# Editing an antibody Fv against a Paenibacillaceae dehydrogenase

The site on this Paenibacillaceae dehydrogenase posed a problem of charge and shape. Its largely helical surface was crowded with arginine and lysine, whose charged tips attract carboxylates while their long stems offer nonpolar contact. Burying such groups costs hydration, which a binder must repay with well-placed partners. All structures and effects on binding here were estimates from structure prediction, not measurements.

Target sequence: MKHQAKNQQPELPKARNIRRTCQSELYRAIKRMKVWIPEDKVKAAEKLYFQKVAANLVWIHENRSNRQKQLEWWEAHVCDELVAILEVDRQRFADAFKDAYGG

Starting Fv: VH: EVQLVESGGGLVQPKGSLKLSCAASGFTDSDYEMNWVRQAPGKGLEWVARIDYSEVITATYYADSVKDRFTISRDDSQSMLYLQMNNLKTEDTAMYYCVRNKDEYLEDGVIDTMVYWGQGTLVTVSA VL: DIQMTQSTSSLSASLGDRVTISCRASQDVGNDFNWYQQKPDGTVKVLIYYASNLLSGVPSRFSGSGSGTDYSLTISNLEQEDIATYFCQQDKYDPFTFGGGTKLEIK

In silico complex, binder last:
Amino acid sequence: MKHQAKNQQPELPKARNIRRTCQSELYRAIKRMKVWIPEDKVKAAEKLYFQKVAANLVWIHENRSNRQKQLEWWEAHVCDELVAILEVDRQRFADAFKDAYGG
Amino acid sequence: EVQLVESGGGLVQPKGSLKLSCAASGFTDSDYEMNWVRQAPGKGLEWVARIDYSEVITATYYADSVKDRFTISRDDSQSMLYLQMNNLKTEDTAMYYCVRNKDEYLEDGVIDTMVYWGQGTLVTVSA
Amino acid sequence: DIQMTQSTSSLSASLGDRVTISCRASQDVGNDFNWYQQKPDGTVKVLIYYASNLLSGVPSRFSGSGSGTDYSLTISNLEQEDIATYFCQQDKYDPFTFGGGTKLEIK
């Protein structure tokens, strides 16, 4: 295992932080839709979302203060795949996610 | 029934080595974080090491006090967690706990917290 | 490393009392903060996760509050079984760190 803190300038979030952020964002969006979704679908969606964020981490970090730009990226590259896994209404999910984004 | 059982503790001399084991049973999900946490006699809890498991990333993390001396590993086919401890020091004397996260989406929140604890195995490092 | 400070190491209270245990983080840990109970036999349990969420099976007389750097665990209507040492812990940053513990005794 590599020691990550000293080799990352500026400080990028670590895998656990990314995963917890994805969990929190999905939880808040799902809660807002007020629908029940099986745990295995939620966990599969989380893994896909984590993979997308991890693969684009530098860009996301560089744009971390631009909420609108990050939401556009998410809607263009992430939203449809999450909808496919979760089996939810796309418009309700996208609206719920954007409403919850950033906390 | 969920259970974590540690073994491999004992008396060892400074600079010696010891390997701790933890057998996990009763869990239906294998995609979870595992940790070692220790408690020196009369002292508080100290996190020692963590191993992640996911399809995307498997990573290990260590407290500064044990880096380069301890190695955490897992064997998911046997539901085992390990801690290889090398170059042991007297300050490593402690009860060592095997700990697993509960990682679930609940009605009232998301939990990803060290919920499952074993009974501990005692390591004594003494000349 | 994030230092977690429980300024009170030992606390005495009477049965039925309302008890508050405090914890301060050396920097913002948000809601990535938990409370643990360690019974005299060494058994460790989570009481509160994500700063304020009560784990299923934990009595409702336990509650957690706070965010950022200042956190509290409150026990209402203290019972004999609440004799234990209570630890705060942050899991936002590596290394995970615990407070030094607050030992609760019945006087």
């Amino acid at each position: 295992m590599k020691h990550q803190a000293k080799n990352q300038q500026p400080e990028l979030p670590k895998a656990r932080n990314i995963r917890r952020t994805c969990q929190s964002e999905l939880y808040r969006a799902i809660k807002r839709m007020k629908v029940w979704i099986p745990e295995d679908k939620v966990k599969a969606a989380e893994k896909l979302y984590f993979q997308k964020v991890a693969a684009n981490l530098v860009w996301i970090h560089e744009n971390r203060s631009n909420r609108q730009k990050q939401l556009e990226w998410w809607e263009a590259h992430v939203c449809d795949e999450l909808v496919a896994i979760l089996e939810v209404d796309r418009q309700r999910f996208a609206d719920a996610f954007k409403d919850a984004y950033g906390g | 029934e969920v259970q974590l059982v540690e073994s491999g503790g004992g008396l060892v001399q400074p600079k010696g080595s010891l390997k701790l084991s933890c057998a996990a049973s009763g869990f239906t999900d294998s995609d979870y974080e595992m940790n070692w946490v220790r408690q020196a006699p009369g002292k508080g809890l100290e996190w020692v090491a963590r191993i992640d498991y996911s399809e995307v990333i498997t990573a290990t993390y260590y407290a500064d006090s044990v880096k380069d001396r301890f190695t955490i590993s897992r064997d998911d086919s046997q539901s085992m967690l390990y801690l290889q401890m090398n170059n042991l020091k007297t300050e490593d004397t402690a009860m060592y706990y095997c700990v697993r996260n509960k990682d679930e989406y609940l009605e009232d929140g998301v939990i990803d917290t060290m919920v499952y604890w074993g009974q501990g195995t005692l390591v004594t490092v003494s000349a | 490393d994030i230092q977690m400070t429980q300024s009170t190491s030992s606390l005495s209270a009477s049965l039925g009392d309302r008890v508050t245990i405090s914890c301060r983080a050396s920097q913002d840990v948000g809601n990535d903060f938990n409370w643990y109970q360690q019974k005299p036999d060494g058994t460790v349990k989570v009481l509160i996760y994500y700063a304020s969420n009560l784990l299923s099976g934990v009595p409702s007389r336990f509650s957690g509050s706070g965010s950022g750097t200042d956190y509290s665990l409150t026990i209402s209507n203290l019972e004999q079984e609440d004799i234990a040492t209570y630890f705060c812990q942050q899991d936002k940053y590596d290394p995970f760190t615990f407070g030094g513990g607050t030992k609760l005794e019945i006087k």

Numbering runs sequentially along each chain. Antibody residues are labelled heavy or light, and all others belong to the target. Each mutant was built on and compared with the working design, the best so far, and edits were kept only where stated.

## 1. Heavy S54G

Heavy S54G was likely a setback. Heavy Ser54, in CDR-H2, had only grazed Phe50, and the mutant could not be placed reliably on the target. Glycine may have loosened the loop, since so faint a contact explained little.

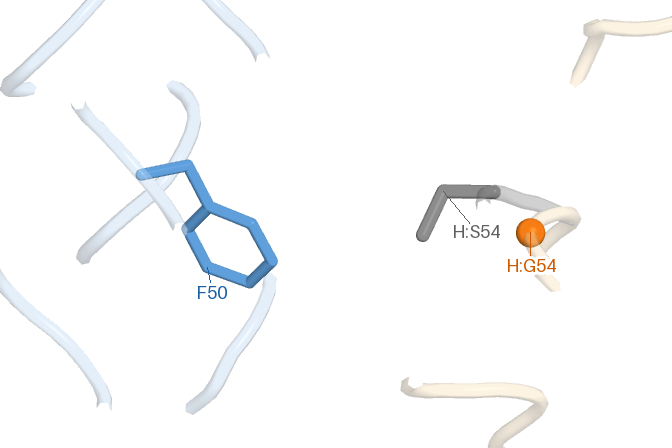
Heavy S54G near Phe50, laid onto the earlier pose, with the old side chain gray, the new one orange and target residues blue. These views use one predicted model apiece and draw its polar contacts as dashes; the text counts only contacts that most of the models share.

## 2. Heavy D108N

With heavy D108N, the antibody may well have bound far less avidly. Heavy Asp108, in CDR-H3, had merely brushed Tyr27, yet the mutant yielded no dependable complex. Asparagine preserves size but removes charge, which perhaps mattered for loop shape or attraction to this basic surface.

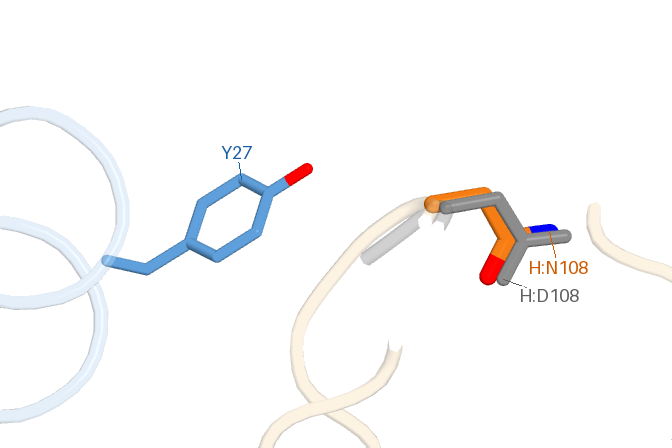
Heavy D108N beside Tyr27.

## 3. Heavy D103T

Heavy D103T made predicted binding much stronger. In CDR-H3, heavy Asp103 had hydrogen-bonded to Gln23 and paired with Lys43, but lay near the like-charged Glu46. Threonine only skimmed Arg19 and Gln23. The pose shifted: heavy Ser54 settled against Phe50, and heavy Tyr105 left Glu39 and Val42 and gained a hydrogen bond to Lys43. Relief of repulsion from Glu46 plausibly outweighed the lost salt bridge. This mutant became the working design.

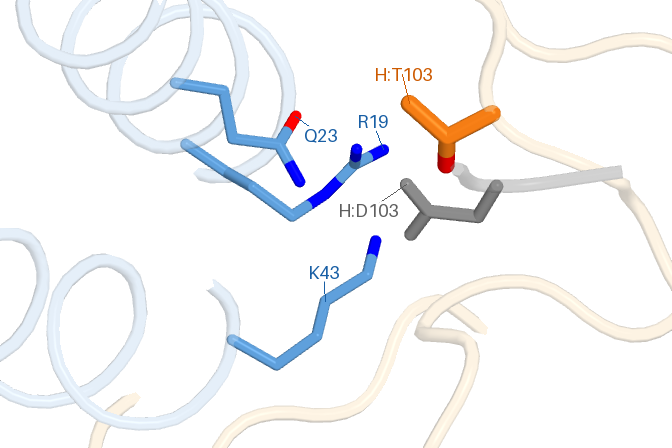
Heavy D103T with Arg19, Gln23 and Lys43.

## 4. Heavy S30L + E55D + V56F + Y105F

Heavy S30L + E55D + V56F + Y105F was expected to weaken the complex greatly, and no trustworthy pose emerged. Heavy Ser30 had lacked a steady partner, but the other edits shortened the acid paired with Lys47, enlarged the side chain against Gln51, and removed the hydroxyl of heavy Tyr105, which had hydrogen-bonded to Lys43 and Glu46. Their effects could not be separated.

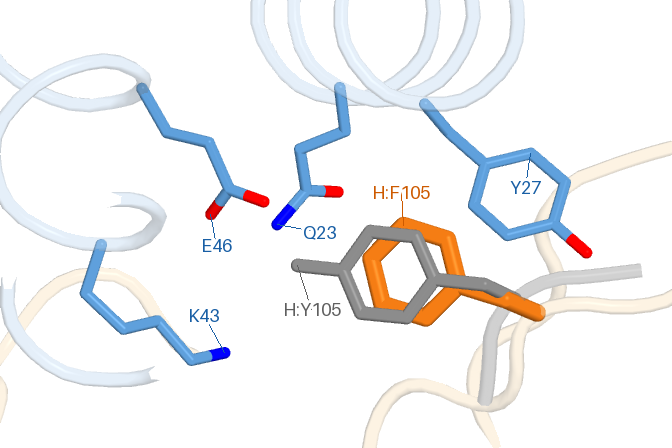
Heavy Y105F with Gln23, Tyr27, Lys43 and Glu46.

## 5. Heavy S30D

Heavy S30D was probably a step backward. The new CDR-H1 aspartate reached Lys47 only marginally, where serine had made no lasting contact. Despite gains elsewhere, heavy Glu33 lost its salt bridge to Arg19, and heavy Ile57 left Ala15 and Phe50. The added charge apparently did not repay that rearrangement in this background.

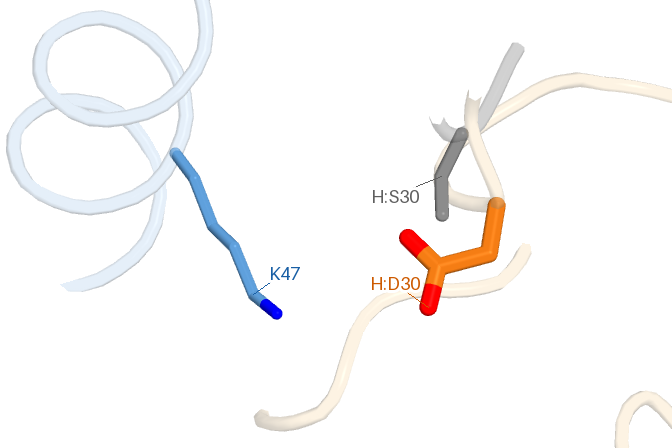
Heavy S30D near Lys47.

## 6. Heavy D52Y + E55Y

With heavy D52Y + E55Y, the antibody was predicted to bind far less avidly, and its placement became uncertain. These CDR-H2 acids had formed salt bridges to Arg19 and Lys47, respectively. Two bulky neutral rings could replace neither ion pair and may also have crowded the interface.

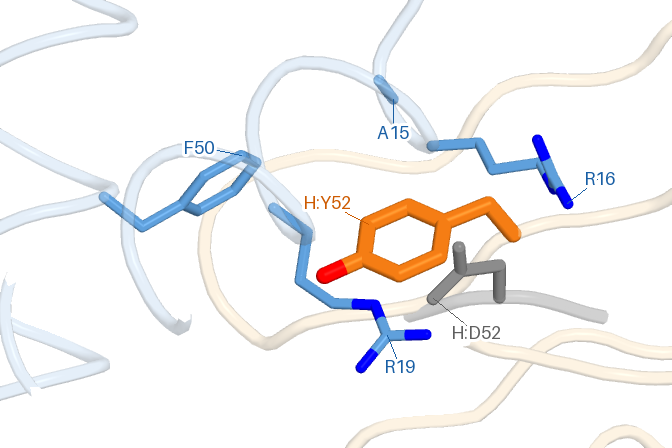
Heavy D52Y with Ala15, Arg16, Arg19 and Phe50.

## 7. Heavy I57E + T103S

Heavy I57E + T103S made modelled binding weaker. Heavy Ile57 had rested against Ala15, Phe50 and Ala54, whereas glutamate found no stable partner. Heavy Ser103 gained hydrogen bonds to Gln23 and Lys43, and the pose shifted. A charge seemed ill suited to that nonpolar patch, although neither edit was tested alone.

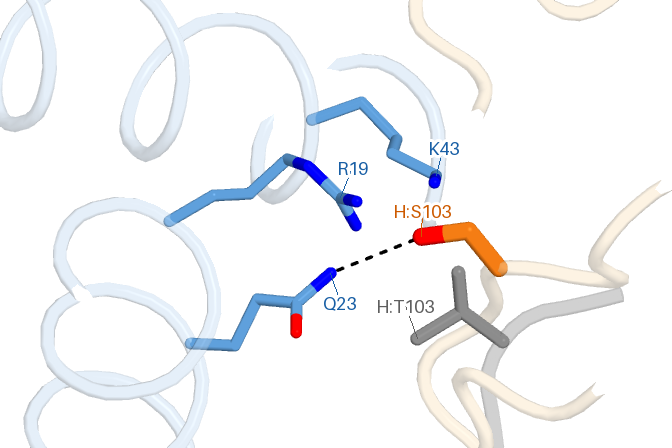
Heavy T103S with Arg19, Gln23 and Lys43.

## 8. Heavy S30D + V56I + I111V + D112Y

Heavy S30D + V56I + I111V + D112Y was expected to strengthen the complex. In CDR-H3, heavy Asp112 had paired with Arg19 and Arg20. Tyrosine instead lay against Arg16, Arg19, Arg20 and Gln23, hydrogen-bonding to Gln23 and to the backbone of Arg19 and Arg20. Heavy Val111 sat more firmly on Arg20, heavy Ile56 retained the Gln51 contact, and heavy Asp30 now paired with Lys47.

Aromatic rings suit arginine's flat tip and aliphatic stem, but the gain could not be assigned to one edit. All four entered the working design, including heavy S30D, which had fared worse alone.

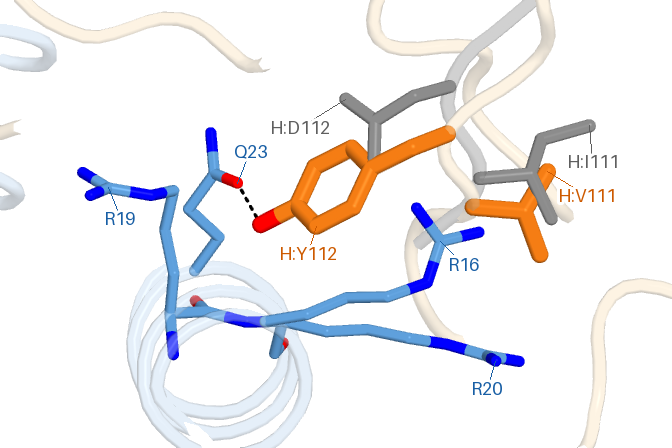
Heavy D112Y + I111V with Arg16, Arg19, Arg20 and Gln23.

## 9. Heavy N101E + Y105W + L106F + E107Q

Heavy N101E + Y105W + L106F + E107Q, all in CDR-H3, was likely a setback. Heavy Glu101 gained a salt bridge to Arg16, and heavy Trp105 kept the Tyr27 contact. However, heavy Phe106 lost the backbone hydrogen bond to Tyr27, and heavy Gln107 kept its backbone bond to Lys31 but gave up the ion pair. These losses may have outweighed the gain.

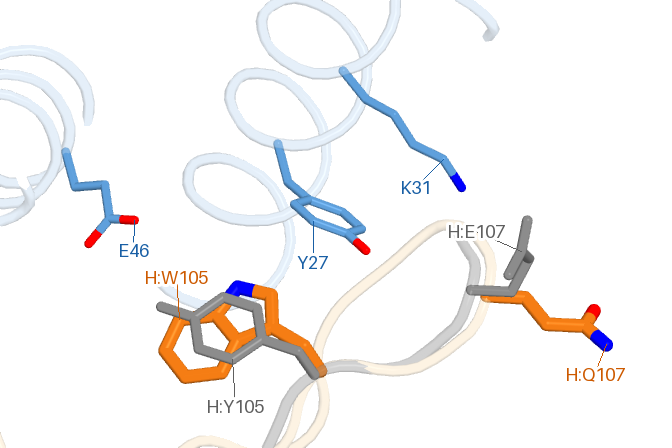
Heavy E107Q + Y105W with Tyr27, Lys31 and Glu46.

## 10. Heavy Y112R

With heavy Y112R, the antibody may well have bound much less tightly. Arginine touched Arg19 and made a backbone hydrogen bond to Arg16, but lost tyrosine's broad contact and hydrogen-bond network and brought positive charge beside Arg19. The salt bridge from heavy Glu107 to Lys31 also disappeared. Lost fit and repulsion probably both contributed.

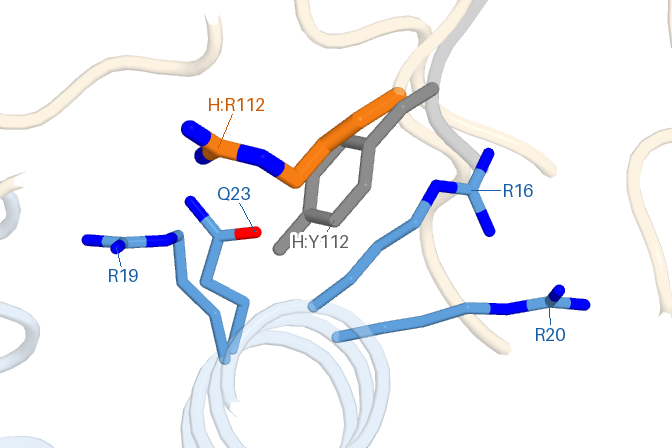
Heavy Y112R with Arg16, Arg19, Arg20 and Gln23.

## 11. Heavy E107L + Y112I

Heavy E107L + Y112I made computed binding far weaker. Heavy Leu107 retained the backbone bond to Lys31 without the salt bridge. Heavy Ile112 lay against Arg19 and Arg20 and bonded to Arg16 through its backbone, but lacked tyrosine's side-chain hydrogen bonds and its reach to Gln23. Nonpolar contact seemed a poor substitute for these polar interactions.

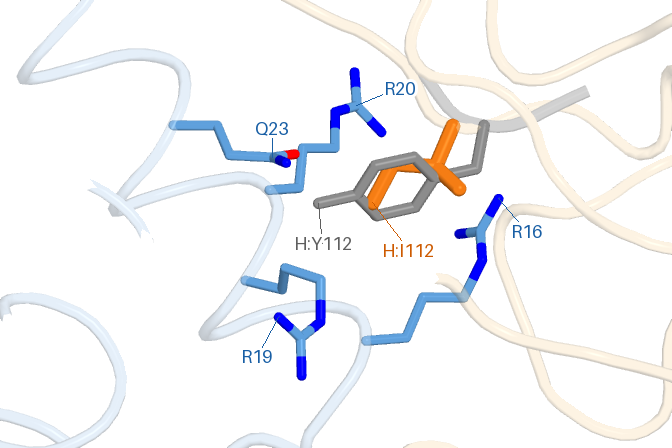
Heavy Y112I with Arg16, Arg19, Arg20 and Gln23.

## 12. Heavy D31G + D52S + L106F + light F96Y

Heavy D31G + D52S + L106F + light F96Y was expected to destabilize the complex severely, and no credible arrangement was found. Heavy Asp31 had leaned on Arg19, heavy Asp52 had paired with it, heavy Leu106 had bonded to Tyr27 through its backbone, and light Phe96 had contacted Arg16. Removing two acids beside Arg19 was a plausible but unisolated cause.

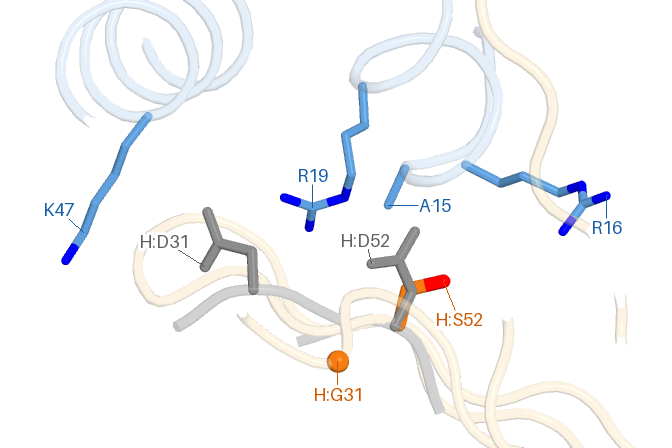
Heavy D52S + D31G, laid onto the earlier pose, with Ala15, Arg16, Arg19 and Lys47.

## 13. Heavy V111I + light F96Y

Heavy V111I + light F96Y was probably a change for the worse. The restored heavy isoleucine still touched Arg20. In CDR-L3, light Tyr96 exchanged phenylalanine's packing against Arg16 for a hydrogen bond. The hydroxyl may not have repaid its desolvation, but the contacts gave no clear explanation.

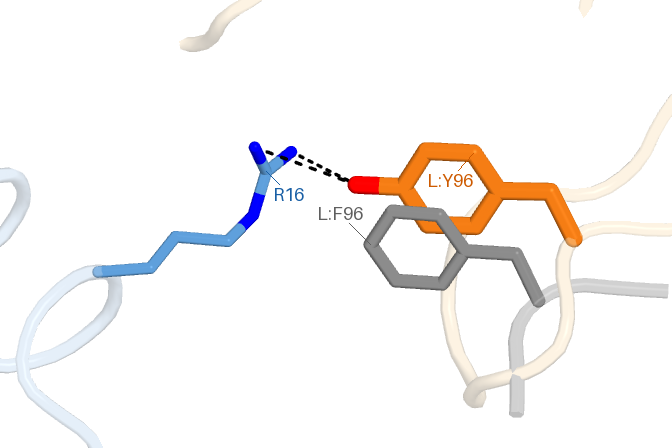
Light F96Y beside Arg16.

## 14. Heavy Y53H + V110P + Y112H + light D94S

With heavy Y53H + V110P + Y112H + light D94S, the antibody was predicted to bind far less avidly. Heavy His53 lost a backbone hydrogen bond to Arg19. Heavy Pro110, lacking an amide hydrogen, touched Gln23, Ser24 and Tyr27 but lost valine's backbone bonds to Arg20 and Ser24. Heavy His112 kept only the Arg20 contact and Gln23 bond. Salt bridges from light Asp94 to Lys14 and light Asp32 to Arg20 also vanished. The damage was probably cumulative.

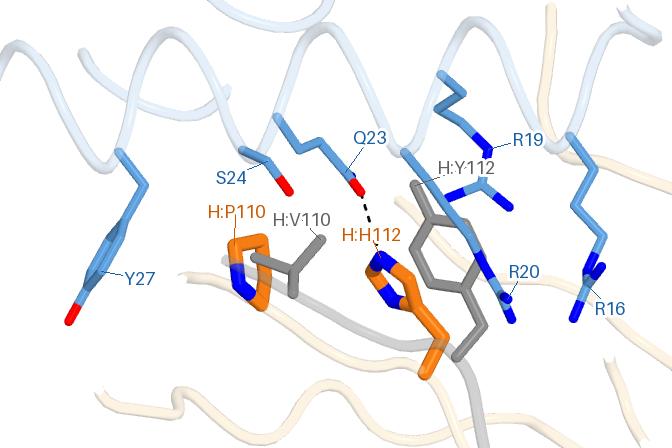
Heavy Y112H + V110P with Arg16, Arg19, Arg20, Gln23, Ser24 and Tyr27.

## 15. Heavy S54E + Y105F + Y112L + light D32N

Heavy S54E + Y105F + Y112L + light D32N made predicted binding much weaker and left the pose unresolved. The edits put a charge beside Phe50, removed a hydroxyl near Tyr27, replaced the ring among the arginines with leucine, and neutralized the CDR-L1 partner of Arg20. Any of these could have contributed.

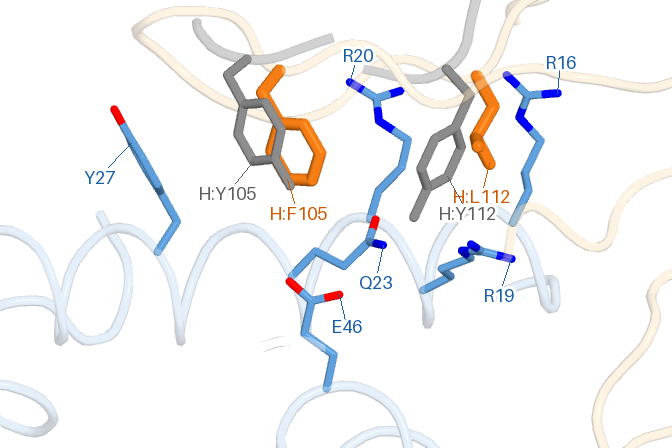
Heavy Y112L + Y105F with Arg16, Arg19, Arg20, Gln23, Tyr27 and Glu46.

## 16. Heavy N101D + light N31G

Heavy N101D + light N31G was expected to strengthen the complex. Heavy Asn101 had just brushed Arg16, whereas the similarly sized aspartate formed a salt bridge. Light position 31 had no steady contact before or after, and heavy Asp30 lost its pairing with Lys47. The new bridge was a plausible contributor, although glutamate had also formed it in an unfavorable combination, and glycine might have acted indirectly. Both edits were kept.

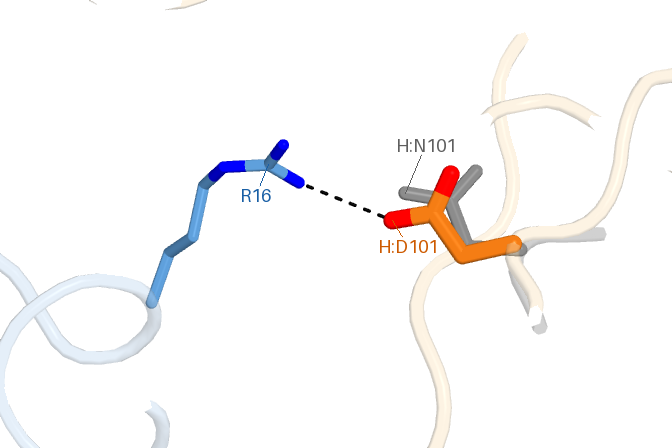
Heavy N101D beside Arg16.

## The resulting design

The best design carried heavy S30D + V56I + N101D + D103T + I111V + D112Y + light N31G. It was predicted to bind far better than the starting Fv, with a confidently modelled interface.

Final Fv: VH: EVQLVESGGGLVQPKGSLKLSCAASGFTDDDYEMNWVRQAPGKGLEWVARIDYSEIITATYYADSVKDRFTISRDDSQSMLYLQMNNLKTEDTAMYYCVRDKTEYLEDGVVYTMVYWGQGTLVTVSA VL: DIQMTQSTSSLSASLGDRVTISCRASQDVGGDFNWYQQKPDGTVKVLIYYASNLLSGVPSRFSGSGSGTDYSLTISNLEQEDIATYFCQQDKYDPFTFGGGTKLEIK

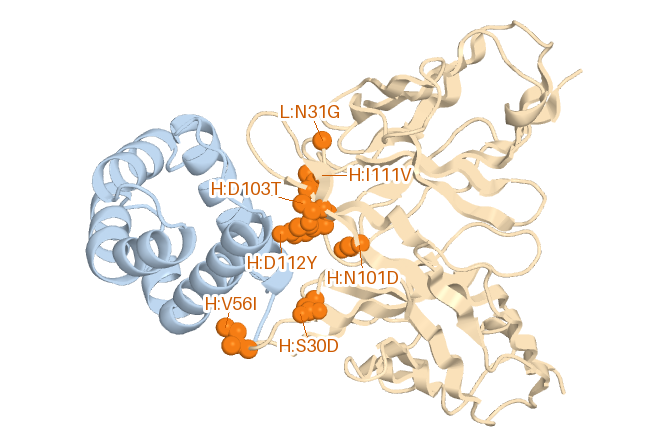
The final complex, with the target pale blue, the antibody pale orange and side chains differing from the start as orange spheres.

## What the predictions favored

The predictions favored surrounding Arg16, Arg19 and Arg20 with acids and aromatic rings. Heavy Glu33, heavy Asp101 and light Asp91 paired with Arg16, heavy Asp52 with Arg19, and light Asp32 with Arg20. Heavy Tyr112 spanned all three arginines and Gln23, while light Phe96 lay against Arg16. Farther out, heavy Glu55 and light Asp94 met Lys47 and Lys14.

The patch around Phe50, Gln51 and Ala54 suited neutral side chains, with serine at heavy 54 and isoleucine at heavy 56. CDR-H3 was best served by neutral threonine at heavy 103, aspartate at heavy 108, tyrosine at heavy 105 against Tyr27, and valines at heavy 110 and 111 against Arg20, with backbone hydrogen bonds along the helix.

The clearest things to avoid were arginine at heavy 112, glycine at heavy 54, and asparagine at heavy 108. Combined edits also argued against other replacements of heavy Tyr112, proline at heavy 110, and removal of paired acids. Negative charge was not favored everywhere on this basic target, and seemed least welcome beside Glu46 or the nonpolar patch.